# Nanobody mutations against a heavy-metal-associated domain protein

The target was a heavy-metal-associated domain-containing protein from Flavobacteriaceae.

Target sequence: MTVITENVIPGNHGRIFTTNVNEDAQMEAVKSVVEKIVGVKDVVLINEVFPKEFIVHTVKLVNNDTIEKAVSSLGVKAIPKGIFPLFTL

Starting nanobody, numbered sequentially: EVQLVESGGGLVQPGGSLRLSCTASGMSFYLIRIGWYRQAPGNQRELAATIYSYGELDYADSVKGRFTISRDKNTVYLQMNSLKPEDTAVYYCHLLAQIRLYVYRNYWGQGTQVTVSS

Predicted starting complex, target first:
Amino acid sequence: MTVITENVIPGNHGRIFTTNVNEDAQMEAVKSVVEKIVGVKDVVLINEVFPKEFIVHTVKLVNNDTIEKAVSSLGVKAIPKGIFPLFTL
Amino acid sequence: EVQLVESGGGLVQPGGSLRLSCTASGMSFYLIRIGWYRQAPGNQRELAATIYSYGELDYADSVKGRFTISRDKNTVYLQMNSLKPEDTAVYYCHLLAQIRLYVYRNYWGQGTQVTVSS
């Protein structure tokens, strides 16, 4: 597992999280709780890969721990992976 | 559109090596990551290795230390060393692309068979 030394996601960035989720319905629940976090614009699910993943889009700085704690309330473990800036075309 | 062309699979003995390659063409948006997923008979397609646009690497625990992913422009390589029968699978090149702001698409190659058998 590759670990990013910073535990935050800057604004206007995307970050992928892997999960231990097997079911699409549970991923929808993950999307719902994470989208309520201050600074999160929305969440895009990537259900066609295993382990299942989601992408968090930020408008302001968001702490990875806040996301991890939010999904843990659903019994879900999320592991932060790649982070990338968002570009307009 | 994006097309992925894979090569390099085959049959090897345990302890052997193979090198897979995948060339992406037609990309017009942001590459987020490119890599390899594998599917053994009866299993889900699962991550083997991927490389993110800024060079970050991610490996499945089962292949760490044995597989090395690298990228040269539009081509990604997977060097597979110390191969085990458990590595037998179809290996699929996978590209995650941002096709417009906030919108993503998964692209898959046709797959290449890797068989590790004595």
């Amino acid at each position: 597992m590759t670990v990013i030394t910073e535990n935050v996601i800057p604004g206007n960035h995307g970050r992928i999280f892997t999960t231990n989720v097997n079911e699409d319905a549970q991923m929808e629940a993950v999307k719902s709780v994470v989208e309520k976090i201050v600074g999160v614009k929305d969440v895009v699910l990537i259900n066609e890969v295993f382990p299942k993943e989601f992408i968090v889009h930020t408008v302001k700085l968001v702490n990875n721990d806040t996301i991890e704690k939010a999904v843990s309330s659903l019994g879900v473990k999320a592991i932060p992976k790649g982070i990338f800036p968002l570009f307009t075309l | 559109e994006v097309q992925l062309v894979e090569s390099g699979g085959g049959l090897v003995q345990p302890g052997g090596s193979l090198r897979l390659s995948c060339t992406a063409s037609g990309m017009s948006f942001y590459l987020i990551r490119i890599g390899w997923y594998r599917q053994a008979p009866g299993n889900q397609r699962e991550l083997a290795a991927t490389i993110y646009s800024y060079g970050e690497l991610d490996y499945a625990d089962s292949v760490k230390g044995r597989f090395t992913i690298s990228r040269d422009k539009n081509t990604v390589y997977l060097q597979m060393n110390s191969l085990k029968p458990e590595d037998t699978a179809v290996y699929y090149c996978h590209l995650l692309a941002q096709i417009r702001l906030y919108v993503y698409r998964n692209y898959w190659g046709q797959g290449t068979q890797v068989t590790v058998s004595s």

All structures and outcomes here were computed, with none measured in an experiment.

## CDR3 and the loops beside it

The first design made Y104W in the binder's CDR3, where Tyr104 lay against target Val44, Ile55, His57 and Phe84 and hydrogen-bonded to His57. This left a weaker predicted binder than the starting sequence, which remained the reference. Trp104 kept those interactions and added target Leu86, but binder Tyr54 lost target Phe84. The larger ring may have disturbed the surrounding fit.

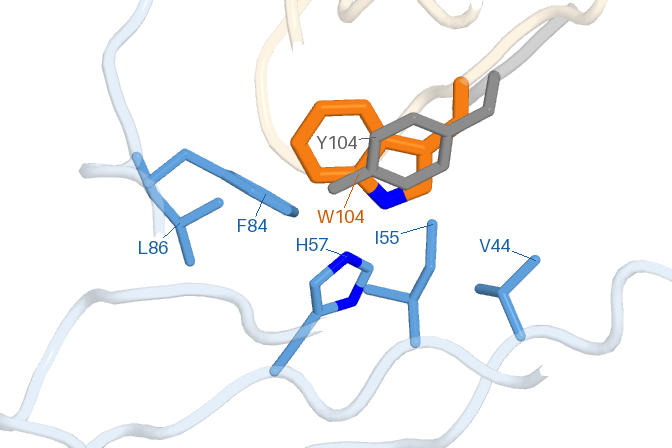
Y104W beside target Val44, Ile55, His57, Phe84 and Leu86, with the old side chain gray, the new one orange and target residues blue. Each close-up shows one of several predicted models, with close polar atoms joined by dashes; the text follows the consensus of the predictions, so the two can differ.

I32P/R100T replaced CDR1 Ile32, which rested on target Phe84, and CDR3 Arg100, which grazed target Leu89. Under this pair, predicted affinity moved downward. Pro32 still met Phe84, Thr100 had no lasting contact, and the backbone hydrogen bond from binder Leu47 to target Phe50 disappeared. Either mutation could have altered a loop's shape.

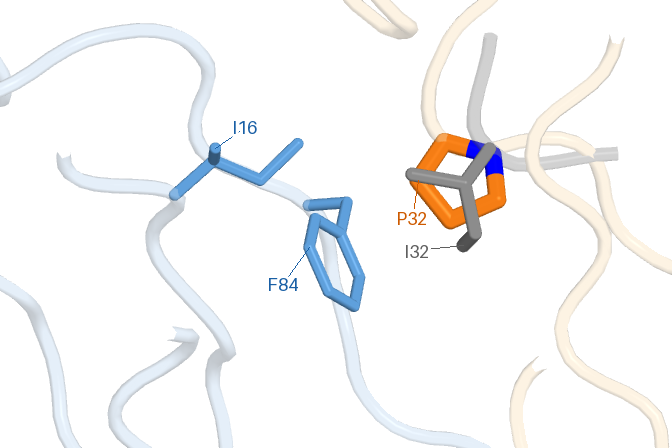
I32P with target Ile16 and Phe84.

Y52F removed the hydroxyl from a CDR2 ring lying on target Ile16 and Gly82. Relative to the reference, it did not alter the predicted association. Phe52 retained both neighbors and added target Lys81, so the hydroxyl seemed dispensable.

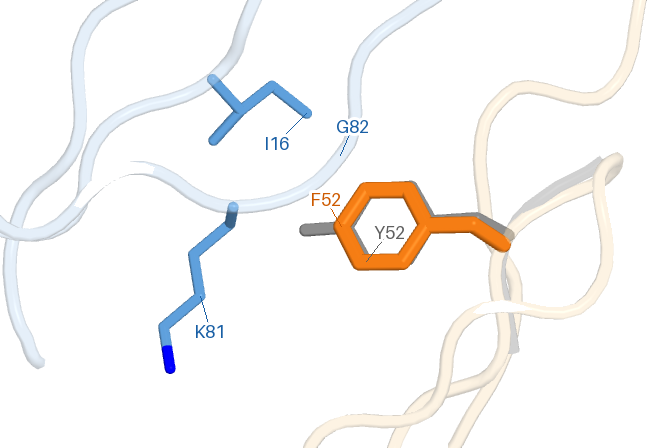
Y52F with target Ile16, Lys81 and Gly82.

F29Y/L96F changed CDR1 Phe29, which brushed target Leu89, and CDR3 Leu96, which sat against target Ile46. The pair left an about equally good binder in the prediction. Tyr29 made no stable contact, while Phe96 spread across target Ile16, Ile46 and Ile55. Binder Tyr52 lost Ile16 and binder Tyr104 lost target Val44, so packing may simply have been redistributed.

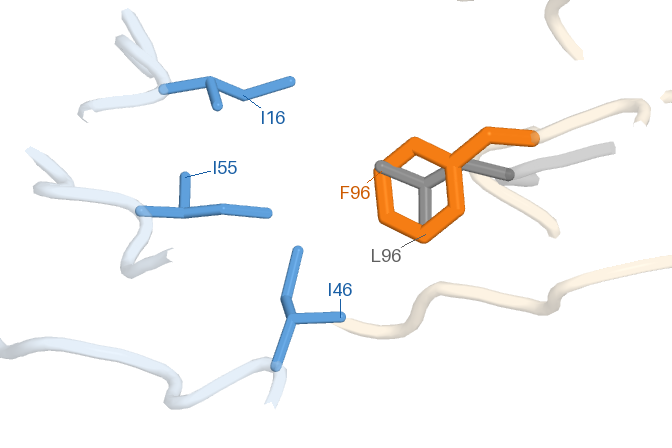
L96F with target Ile16, Ile46 and Ile55.

Y104P replaced the binder tyrosine that covered target Val44, Ile55, His57 and Phe84. Computed affinity fell. Pro104 touched all but Val44 and lost the hydrogen bond to His57. Proline's short reach and constrained backbone probably suited this broad patch poorly.

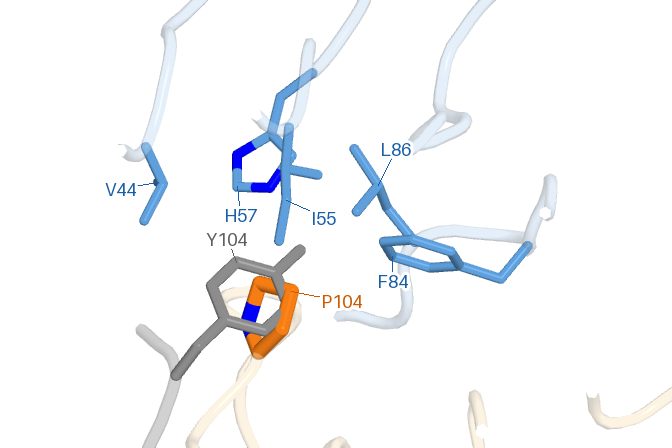
Y104P with target Val44, Ile55, His57, Phe84 and Leu86.

L57I/L101Q altered CDR2 Leu57, which had no regular target partner, and CDR3 Leu101, which nestled against target Leu86 and Phe87. Compared with the reference, the modelled association weakened. Ile57 stayed out of contact, Gln101 kept only Phe87, and binder Leu47 lost its backbone bond to the target. A polar amide on this greasy loop was a plausible cause, although it was never tested alone.

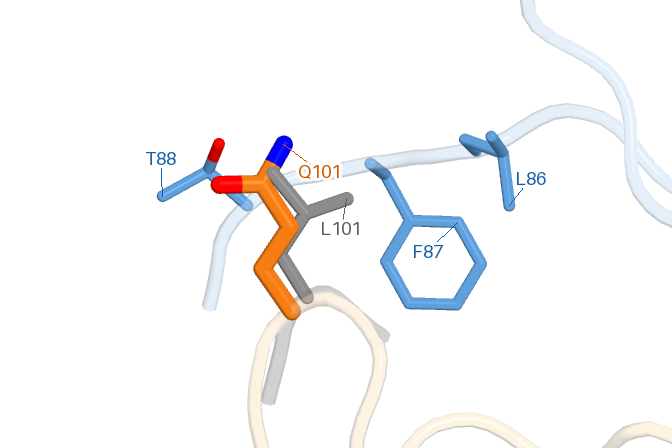
L101Q with target Leu86, Phe87 and Thr88.

## Charged positions and the edge of the interface

R33N/Y52D removed CDR1 Arg33, which formed a salt bridge with target Glu53, and the CDR2 ring on target Ile16 and Gly82. The binder was predicted to be about as good as the reference. Asn33 only skimmed Ile16 and Asp52 only skimmed Gly82. Apparently neither the bridge nor the ring was essential, though opposing effects could have cancelled.

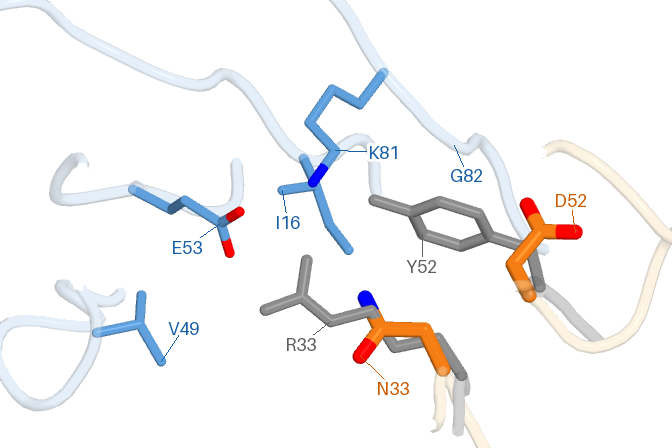
R33N and Y52D with target Ile16, Val49, Glu53, Lys81 and Gly82.

D58P took out a CDR2 aspartate that lay against target Lys81 and formed a salt bridge with it. Predicted affinity hardly moved. Pro58 had no persistent target contact, suggesting that the bridge contributed little. Surface ion pairs often barely repay the cost of displacing water.

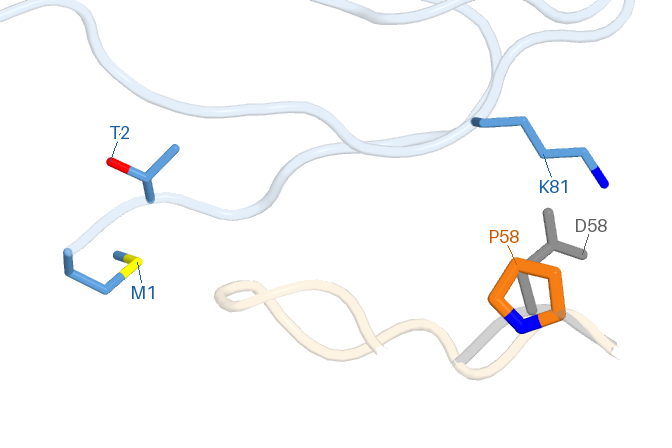
D58P with target Met1, Thr2 and Lys81.

R100G stripped the side chain from the CDR3 arginine that just reached target Leu89. Relative to the reference, it weakened the predicted association. Gly100 made no sustained contact, and the backbone bond between binder Leu47 and target Phe50 was lost. So slight an original contact hardly explained the result, but glycine may have loosened the loop.

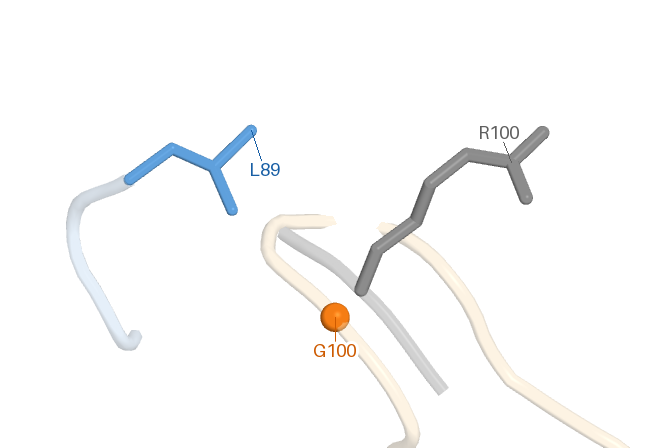
R100G with target Leu89.

## CDR2 and CDR3 along the target's strands and tail

Y54L/L57F changed CDR2 Tyr54, which rested on target Phe84 and Pro85, and Leu57, which had no steady partner. The pair left a stronger predicted binder and became the new reference. Leu54 settled against target Ile83, while Phe57 still made no consistent contact. Leucine may have fitted that hydrophobic stretch better, or Phe57 may have supported the loop indirectly. The two effects were not separated.

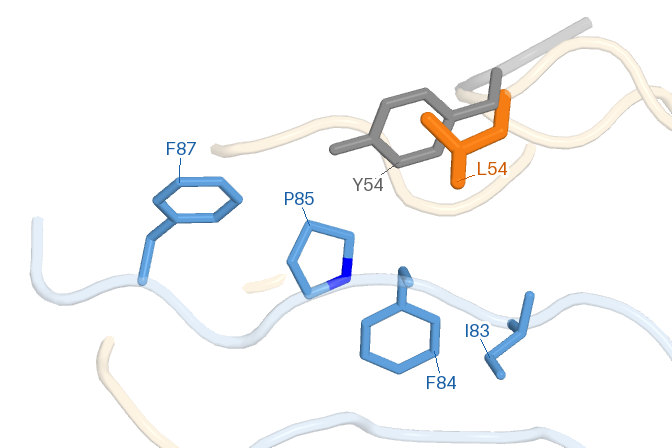
Y54L with target Ile83, Phe84, Pro85 and Phe87.

L96F was then made alone on the new reference, replacing the binder leucine against target Ile46. Modelled affinity stayed about level, and the mutation was not kept. Phe96 again reached target Ile16, Ile46 and Ile55, while framework Trp108 lost its hydrogen bond to target Glu48. The site seemed to accept a larger hydrophobe without rewarding it.

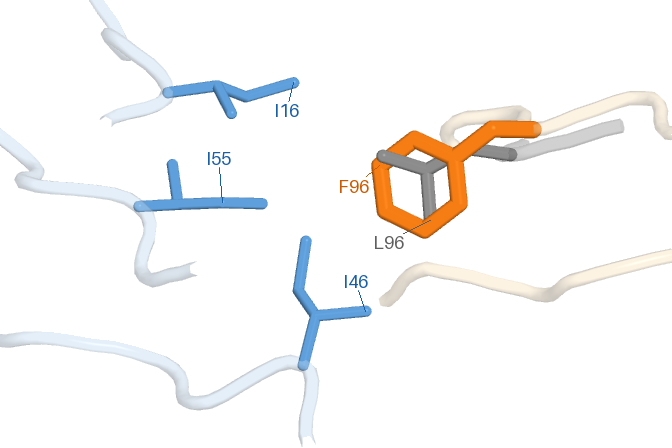
L96F with target Ile16, Ile46 and Ile55.

Y104H replaced the binder tyrosine, which in this reference touched target Ile55, His57 and Phe84 and still hydrogen-bonded to His57. The computed association weakened. His104 preserved all of this and added target Val44, although binder Asn106 lost a hydrogen bond to target Glu48. As with tryptophan, bonding to His57 was not enough, perhaps because the ring's size and shape also mattered.

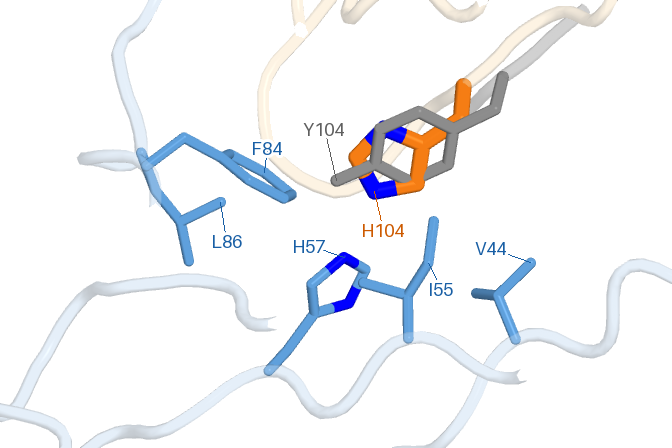
Y104H with target Val44, Ile55, His57, Phe84 and Leu86.

Y52P/Y102S replaced CDR2 Tyr52, now against target Lys81 and Gly82, and CDR3 Tyr102, which spanned target Lys41, His57 and Leu86. This left a far weaker predicted binder. Pro52 scarcely reached Gly82, and Ser102 traded the ring's packing for a hydrogen bond to target Asp42. The earlier tolerance of Asp52 pointed toward the loss of Tyr102, but proline could also have distorted CDR2.

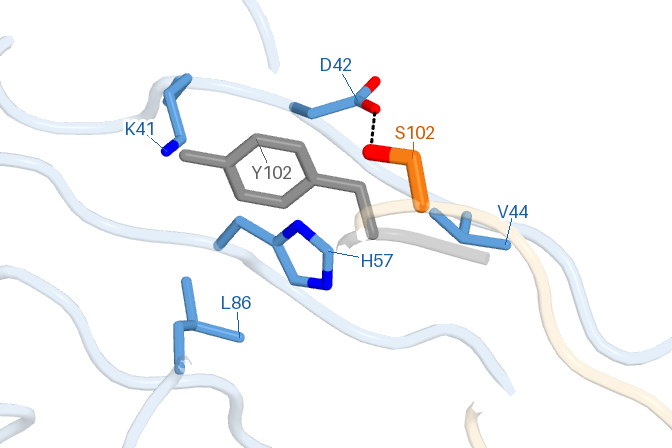
Y102S with target Lys41, Asp42, Val44, His57 and Leu86.

Y30I/L101M changed CDR1 Tyr30, on target Phe87 and Leu89, and CDR3 Leu101, on target Leu86. Predicted affinity was essentially unchanged, and the reference stood. Ile30 kept both partners and Met101 shifted to target Thr88, suggesting that the target's tail could accommodate different nonpolar shapes. Binder Leu47 lost its backbone bond here too, so that loss did not always signal a penalty.

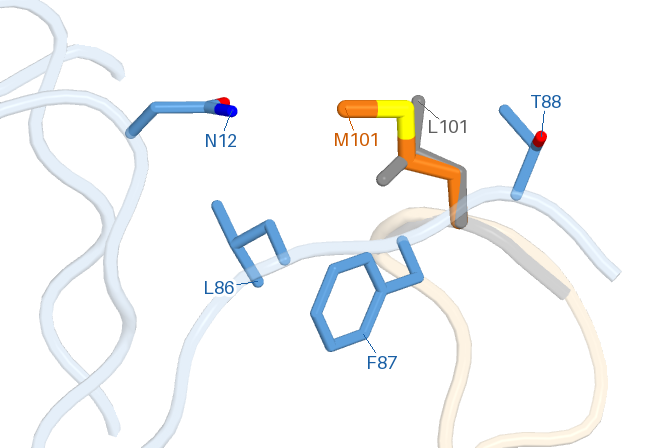
L101M with target Asn12, Leu86, Phe87 and Thr88.

## CDR1 and the patch around target His57

R33E reversed the charge of the binder arginine paired with target Glu53. Relative to the reference, it strengthened the predicted association, and the design was carried forward as the new reference. Glu33 sat close to Glu53, where like charges should repel, so the local contact did not explain the gain. Improved packing nearby might have helped, since binder Ile32 and Tyr52 picked up target Ile16 and binder Leu101 regained target Phe87.

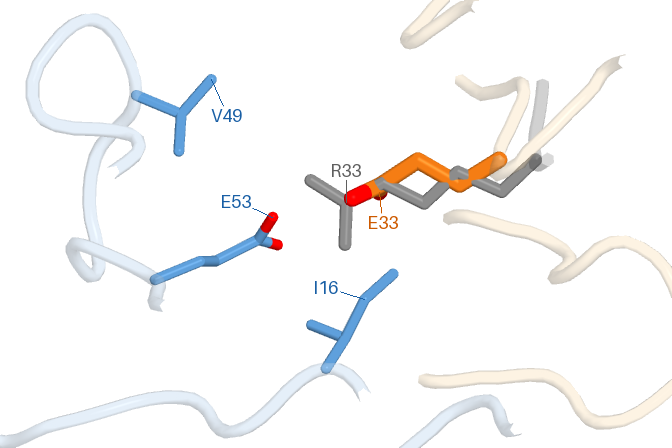
R33E with target Ile16, Val49 and Glu53.

Y30I/Y104W replaced binder Tyr30, now on target Phe84 and Phe87, and binder Tyr104, on target Val44, Ile55, His57 and Phe84. The result was a much weaker binder in the prediction. Ile30 touched target Phe87 and Leu89, while Trp104 held only Val44 and Ile55 and lost the bond to His57. Tryptophan had already fared worse alone, making it the likelier cause, though both residues gave up Phe84.

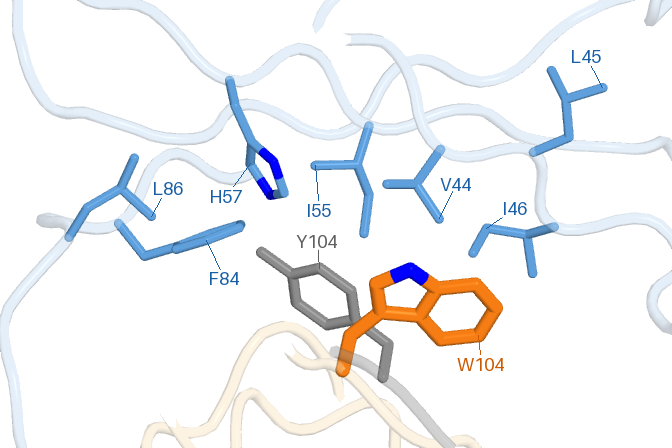
Y104W with target Val44, Ile55, His57 and Phe84.

Y104F removed only the hydroxyl from the binder tyrosine hydrogen-bonded to target His57. Under this mutation, predicted affinity dropped steeply. Phe104 lay against target His57, Phe84 and Leu86, without the hydrogen bond and without reaching Val44 or Ile55. The hydroxyl probably helped hold the ring in place across the strands.

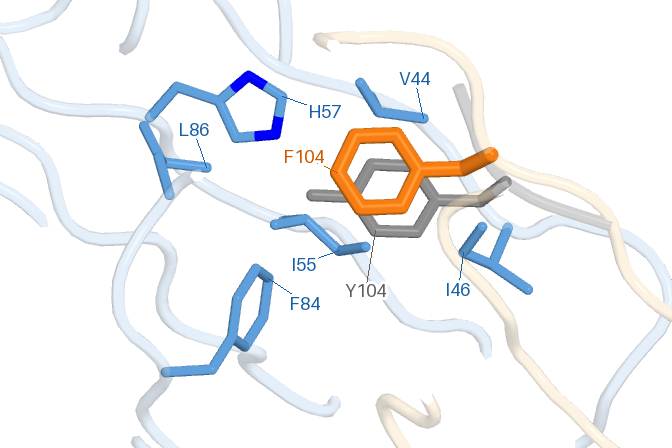
Y104F with target Val44, Ile55, His57, Phe84 and Leu86.

## The whole interface

The best design carried R33E/Y54L/L57F. It had a confidently modelled interface and was predicted to bind more strongly than the starting nanobody.

Final sequence: EVQLVESGGGLVQPGGSLRLSCTASGMSFYLIEIGWYRQAPGNQRELAATIYSLGEFDYADSVKGRFTISRDKNTVYLQMNSLKPEDTAVYYCHLLAQIRLYVYRNYWGQGTQVTVSS

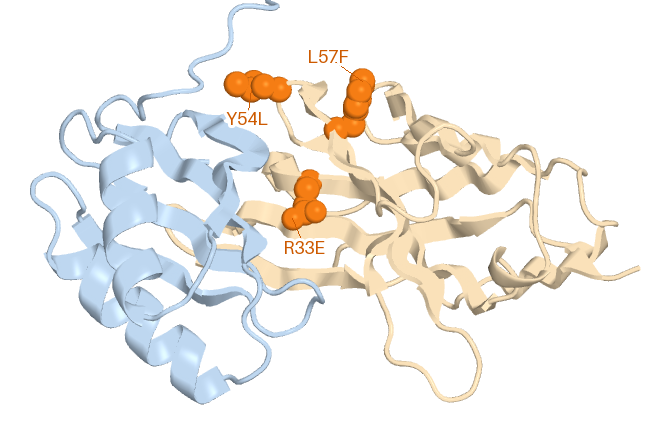
The final complex, with the target pale blue, the binder pale orange and the side chains that differ from the start shown as orange spheres.

The predictions most clearly favored tyrosine at binder position 104, covering target Val44, Ile55 and Phe84 while hydrogen-bonding to His57. Tryptophan, histidine, phenylalanine and proline all fared worse. On evidence from paired mutations, they also favored keeping binder Tyr102 over target Lys41, His57 and Leu86, and a nonpolar residue at binder position 101 against the target's tail.

Nonpolar side chains suited binder positions 30, 32 and 96, around target Phe84, Phe87, Ile16 and Ile46, with no advantage from enlarging Leu96. In CDR2, the preferred combination was Leu54 against target Ile83 together with Phe57. Framework Tyr37, Gln44, Leu47 and Trp108 met the target's loop from Glu48 to Phe50, but were never varied.

Neither starting salt bridge appeared necessary, and the predictions preferred glutamate to arginine at binder position 33 despite target Glu53. They argued against glycine at binder position 100 and, less certainly, against proline at 32 or small or polar replacements at 101 and 102.